Q: How can a binder cover exposed aromatic rings and prolines while also satisfying the charged side chains around them? That is the problem at this largely helical site on the Cucurbita pentatricopeptide repeat-containing protein At1g61870, mitochondrial-like.

The target sequence, possibly one domain: MVSKGVKPNSSSYDAIIHGYGNVGDIELATKVLKSMLEDGHVSPSSRIYYSLIRSMVKEGEFDLALETCREIIKRRWVPPFEAMEGLVRGLVCISKVEEAKEVVEKTKKMLKGPAMDSWGKIEAALSL

The starting 74-residue minibinder: SERFKAYAINNNGESAEVEVEIDDGRVFAIINGKKIELEDVTIFYSDDGTVVVEGFIEDEDDDYPYWTFFEIEQ

In silico complex, binder last:
Amino acid sequence: MVSKGVKPNSSSYDAIIHGYGNVGDIELATKVLKSMLEDGHVSPSSRIYYSLIRSMVKEGEFDLALETCREIIKRRWVPPFEAMEGLVRGLVCISKVEEAKEVVEKTKKMLKGPAMDSWGKIEAALSL
Amino acid sequence: SERFKAYAINNNGESAEVEVEIDDGRVFAIINGKKIELEDVTIFYSDDGTVVVEGFIEDEDDDYPYWTFFEIEQ
């Protein structure tokens, strides 16, 4: 019931973006996020960004994933581990090693103990 | 089913040690005495064979904090 001046709430945007992200339709998911931001009445949740970045990495959209990662970190959220590992590997594969180092360095600063150790293993495996 | 003790951290940096259960493709965390099923889960292994699990957990405010669970004991 979006017609007649009723705007979607945050949960409605989340469900739509999450649905498109899960089926890998990054173009449609990003379009809905842009509409949400232009609306200005609700703020995107961490779930929206995490759904998007997981999908972007899965589909090999590493430049978009890097931009999304920077937004997650700017918002002071701890990025998702599997997606960040995939992003770091992807950036190395396309010869964007400095960007991969940036992701690892900034992510580790937000972590402790076993999580930081796990990132150390990824660094070593990729010679970063 | 499979159970292991894990270091858990969420998107806001909050952390705890909890148990994780993987049962027939479903993943549960025991947080504050409650068994909670993860949504949109990922299960993956590091190079040394340890398990990392992550997913969304709905809370009381219809938020879905994102949690990552790093295996710490066998």

A: It has to match both shape and charge. All structures and binding effects here are predicted, not measured. Changed residues are always the binder's, and the partners they contact are the target's.

Q: What about arginine in place of Asp48, which salt-bridges Lys121, and tyrosine in place of Phe70, which lies against Phe81, Ala115 and Ser118?

A: Predicted affinity falls, so the start remains the working design. Tyr70 keeps those contacts and adds Pro114, but Arg48 finds no steady partner. Reversing a charge near a lysine may be the cost, although binder Glu73 now pairs with Lys121.

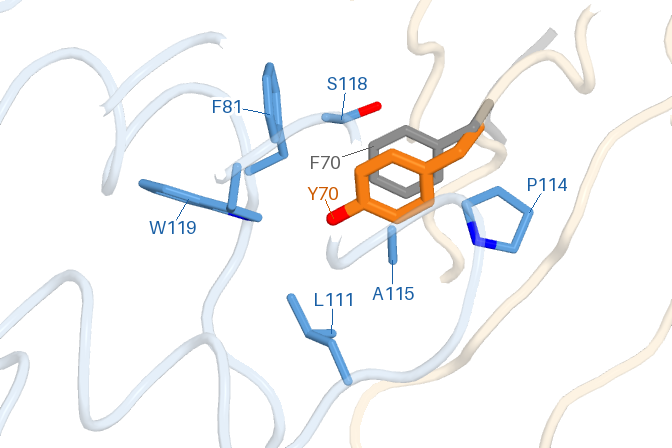
Tyrosine in place of Phe70 near target Phe81 and Ala115, with the old side chain gray, the new orange and target residues blue. Throughout, dashed lines are the polar contacts of just the one model drawn; some don't hold up in repeat predictions, and the text doesn't count them.

Q: And alanine in place of Val52, which touches Phe81, with leucine in place of Tyr66, which rests on Tyr50 and Pro80?

A: This comes out behind in the prediction. Leu66 keeps both partners, while Ala52 loses Phe81. Thinner nonpolar packing at either position could explain it.

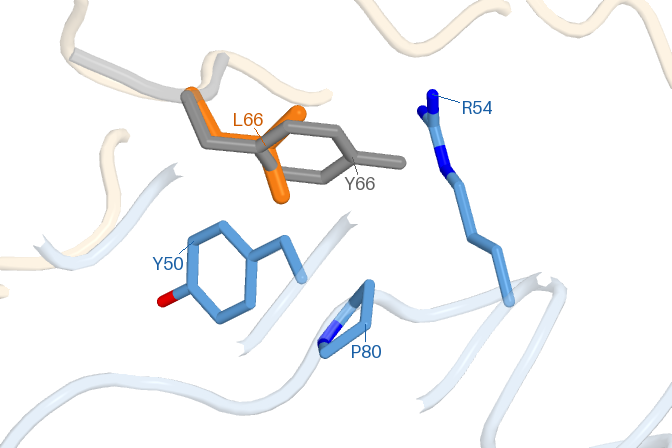
Leucine in place of Tyr66, beside target Tyr50 and Pro80.

Q: What of glutamine in place of Tyr7, which covers Pro114 and Ala115, and glutamate in place of Tyr66?

A: The modelled interface deteriorates. Gln7 hydrogen-bonds to the target backbone and Glu66 pairs with Arg54, but binder Glu39, Asp40 and Thr42 lose bonds to the target's arginines. The new polar contacts probably cannot repay those losses and two missing rings.

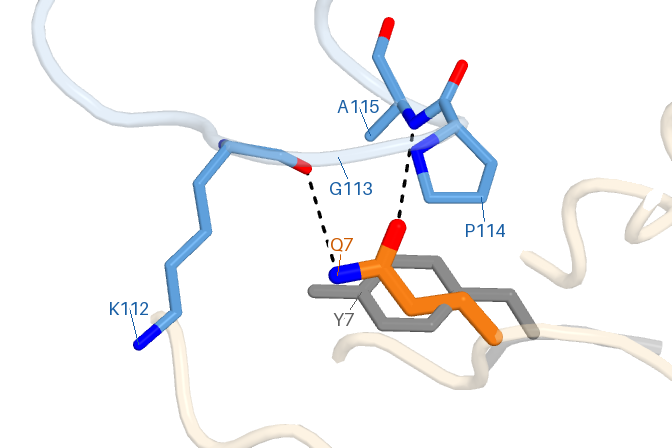
Glutamine in place of Tyr7, beside target Lys112, Pro114 and Ala115.

Q: Binder Asp40 salt-bridges Arg47, and its backbone bonds to Arg54. What about asparagine there, with serine in place of Tyr66?

A: Predicted affinity falls sharply, and no reliable binding arrangement emerges. Losing the charge, the ring or both may be responsible.

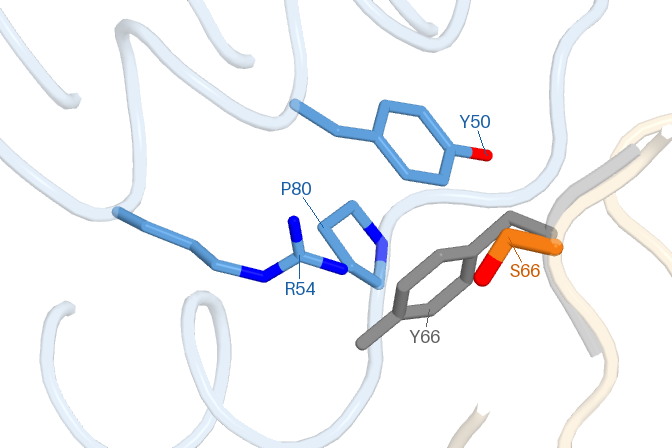
Serine in place of Tyr66, near target Tyr50, Arg54 and Pro80.

Q: And glutamine in place of Asp40, with alanine in place of Phe70?

A: That is computed to be strongly unfavorable, leaving the binder's placement uncertain. Again a charge and a ring go together, so neither can be blamed alone.

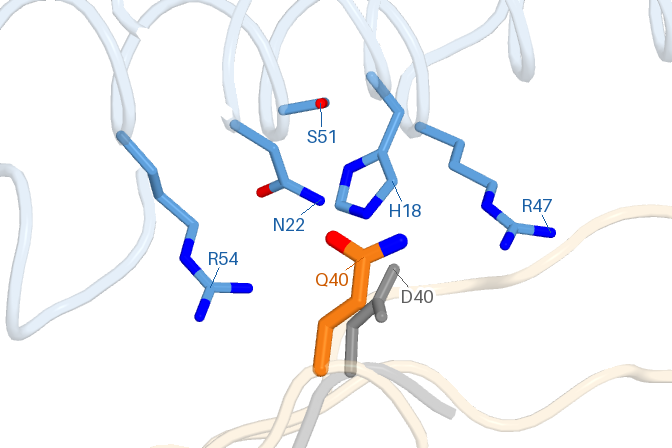
Glutamine in place of Asp40, near target Arg47 and Arg54.

Q: How about asparagine in place of Phe56, which meets Arg47 and Tyr50, and phenylalanine in place of Tyr64, which also leans on Arg47?

A: The pair comes out behind in the prediction. Both new residues only graze Arg47, and binder Glu39 loses its salt bridge there. The original rings may help position that arginine.

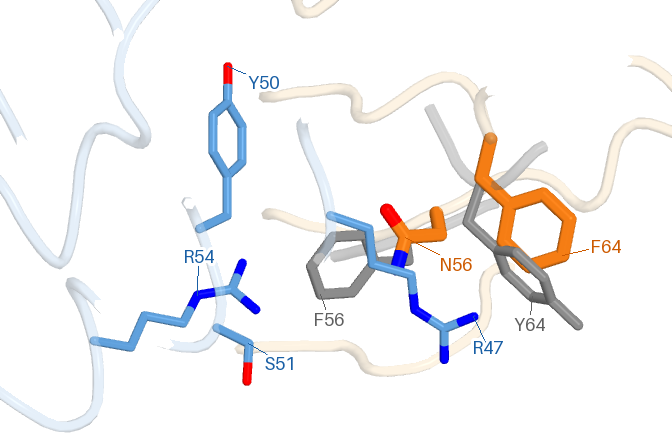
Asparagine in place of Phe56 and phenylalanine in place of Tyr64, around target Arg47 and Tyr50.

Q: Binder Glu54 touches Phe81 and hydrogen-bonds to the backbone of Phe81 and Glu82, despite the latter's like charge. What about lysine there, with tyrosine in place of Phe70?

A: The modelled interface deteriorates greatly, with no dependable pose. Lysine removes the repulsion but cannot accept hydrogen bonds from backbone amides, which may matter more.

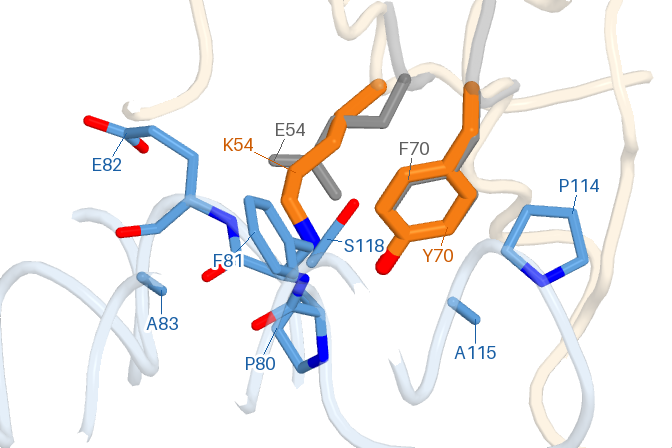
Lysine in place of Glu54 and tyrosine in place of Phe70, overlaid on the working design's pose near target Phe81 and Glu82.

Q: And serine in place of Glu54, with aspartate in place of Tyr64, beside Arg47?

A: Predicted affinity falls steeply, and the placement is unresolved. Serine is probably too short to reach the target backbone, though the lost tyrosine may contribute.

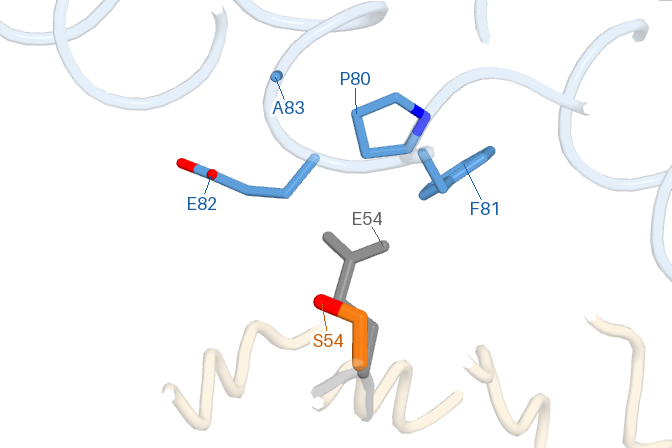
Serine in place of Glu54, overlaid on the working design's pose near target Phe81 and Glu82.

Q: What about arginine in place of Tyr66, and valine in place of Ile72, which touches Pro114?

A: This trial is computed to be unfavorable. Both keep their partners, and Arg66 adds a bond to the Val78 backbone, but binder Asp40 and Thr42 lose their bonds to Arg54. Another positive charge nearby may disturb that arginine.

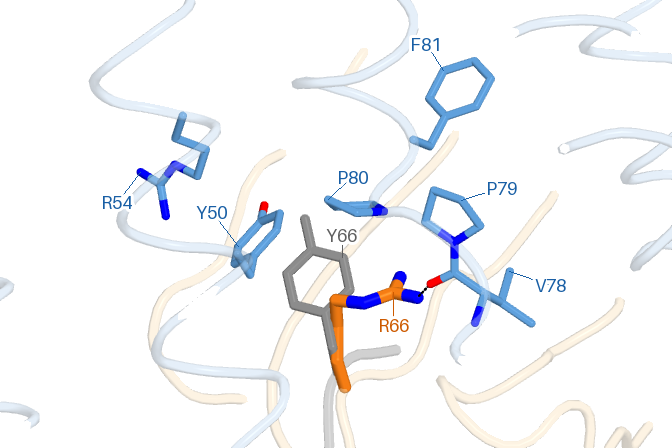
Arginine in place of Tyr66, among target Tyr50, Arg54, Val78 and Pro80.

Q: And glutamate in place of Asn12, which just brushes Trp77, with histidine in place of Tyr66?

A: Predicted affinity rises, and this becomes the working design. His66 keeps Tyr50 and Pro80, Glu12 has no steady contact, and binder Phe44 gains Glu85. A compact polar ring may suit this spot, or the extra negative charge may complement a site rich in basic residues. The contacts don't settle which.

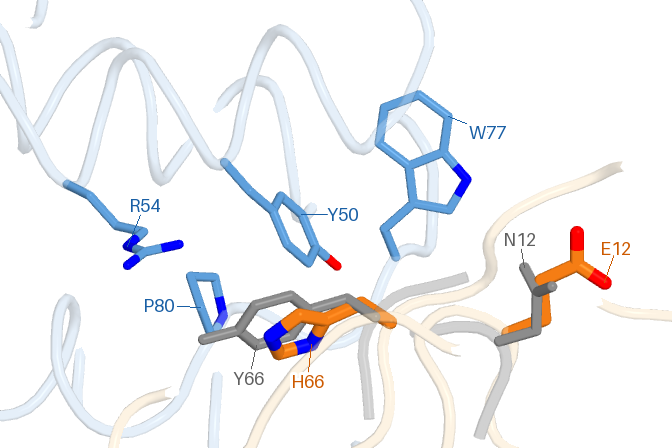
Histidine in place of Tyr66 and glutamate in place of Asn12, near target Tyr50, Trp77 and Pro80.

Q: What of leucine in place of Phe44, which contacts Phe81 and Glu85, and proline in place of Glu54, which now also touches Pro80?

A: This comes out far behind in the prediction, without a trustworthy pose. Proline removes the carboxylate and probably distorts its strand, while leucine may cover Phe81 less well.

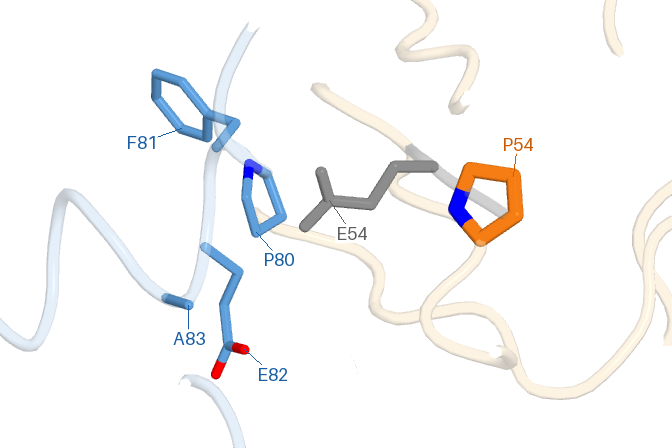
Proline in place of Glu54, overlaid on the working design's pose near target Pro80 and Phe81.

Q: And isoleucine in place of Thr42, which sits against Glu82, with histidine in place of Glu54?

A: The changes are computed to be highly unfavorable, and no clear arrangement emerges. Histidine likely cannot reproduce glutamate's hydrogen bonds, though isoleucine's share is unknown.

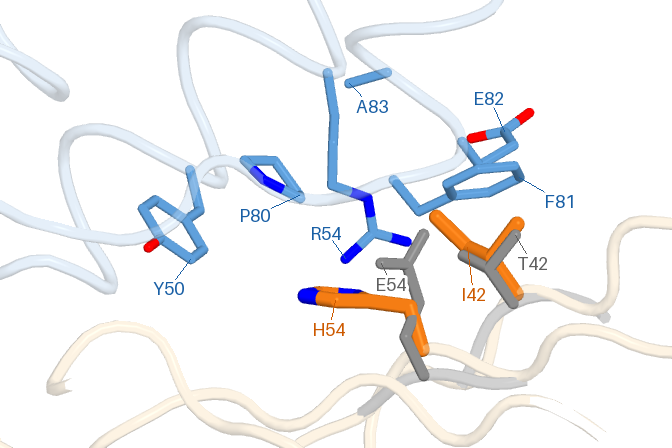
Histidine in place of Glu54 and isoleucine in place of Thr42, overlaid on the working design's pose near target Arg54 and Glu82.

Q: How about tyrosine in place of Ser46, which scarcely reaches Lys121, and tryptophan in place of Glu54?

A: Predicted affinity falls a long way, with the contacts left uncertain. Added bulk apparently cannot substitute for the carboxylate.

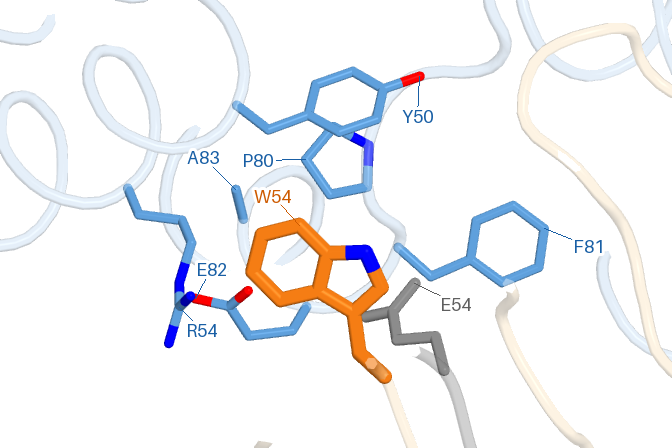
Tryptophan in place of Glu54, near target Pro80, Phe81 and Glu82.

Q: And leucine in place of Asp48, the partner of Lys121, with alanine in place of Glu54?

A: The modelled interface deteriorates severely, leaving no convincing pose. The likely reason is that neither side chain can make its predecessor's polar bonds.

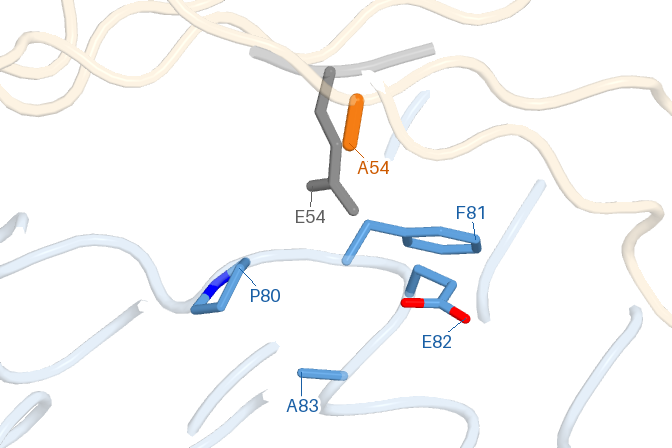
Alanine in place of Glu54, overlaid on the working design's pose near target Phe81 and Glu82.

Q: Binder Asn11 touches Tyr50 and bonds backbone to backbone with Val78. What about glutamate there, with valine in place of Thr42?

A: The modelled interface improves, and both changes enter the working design. Glu11 keeps the backbone bond, hydrogen-bonds to Ser46 and lies against Trp77, while Val42 still meets Glu82. Glutamate's reach or valine's preference for strands may outweigh two losses: binder Asp40's bond to Arg54 and binder Tyr64's contact with Arg47.

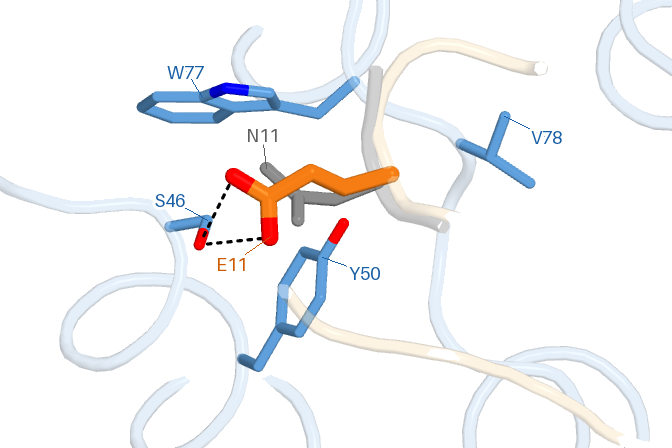
Glutamate in place of Asn11, beside target Ser46, Trp77 and Val78.

Q: What of isoleucine in place of Tyr7, over Pro114, and aspartate in place of Phe56, against Arg47 and Tyr50?

A: Predicted affinity falls heavily, and the binder cannot be placed reliably. An acid near Arg47 apparently does not compensate for removing both rings.

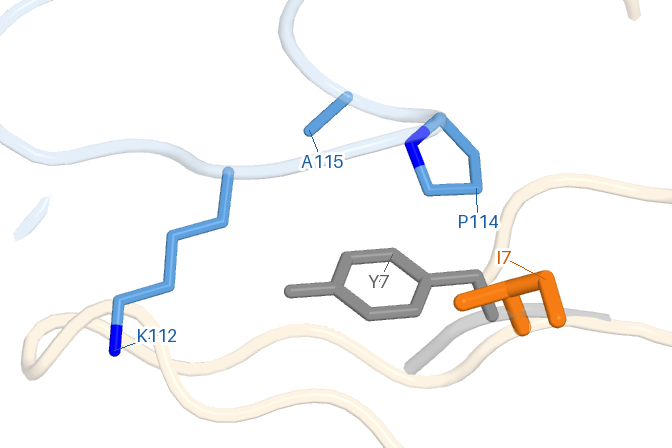
Isoleucine in place of Tyr7, overlaid on the working design's pose near target Pro114 and Ala115.

Q: And tyrosine in place of Asp48, still paired with Lys121, with valine in place of Phe56?

A: This comes out far behind in the prediction. The binder shifts, Tyr48 meets Glu85, Val56 has no steady partner, and binder Glu39 and Asp40 lose Arg47. Weakening two separate footholds plausibly lets it slide.

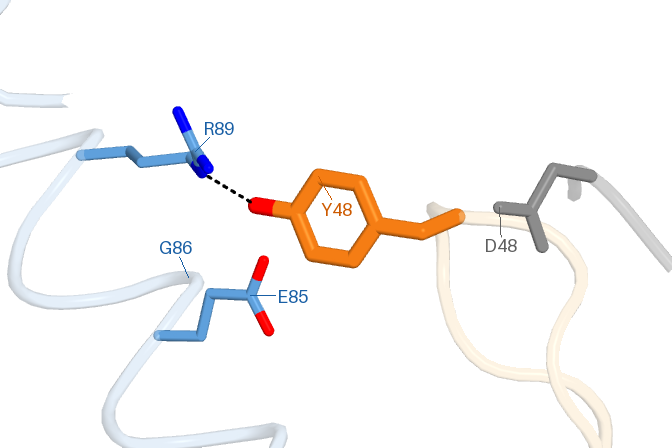
Tyrosine in place of Asp48 near target Glu85 and Arg89, with the old binder overlaid on the new pose.

Q: Which design is best overall?

A: The one carrying Glu11, Glu12, Val42 and His66, which comes out far ahead of the start in the prediction. In its confidently modelled interface, binder Glu54 and His66 also bond to target Arg54.

Its sequence: SERFKAYAINEEGESAEVEVEIDDGRVFAIINGKKIELEDVVIFYSDDGTVVVEGFIEDEDDDYPHWTFFEIEQ

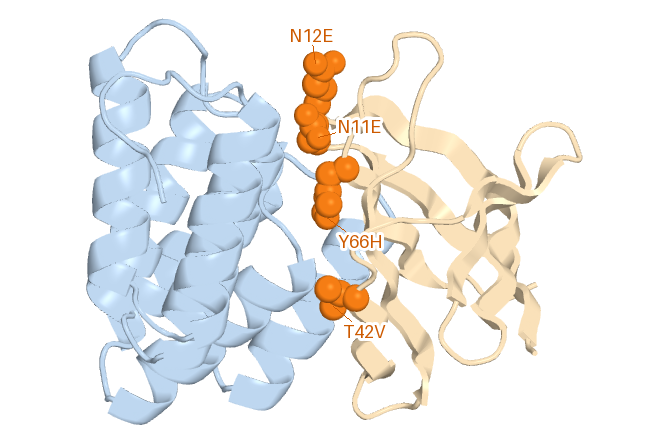
The final complex, with the target pale blue, the binder pale orange and the changed side chains as orange spheres.

Q: What does this target want from a binder?

A: The predictions most consistently favor glutamate at binder position 54, bonding to the backbone of target Phe81 and Glu82. Around it they favor nonpolar cover: binder Phe44, Val52 and Phe70 on Phe81, binder Tyr7 on Pro114, and binder Phe56 on Arg47 and Tyr50. Position 66 appears to suit an aromatic ring, with histidine in the best design. Acids are favored at binder positions 39, 40 and 48, facing Arg47 and Lys121, as is Glu11 together with Val42.

They disfavor replacing Glu54, stripping the interface's rings or removing those acids. Every trial pairs two changes, so each single-position preference remains an inference.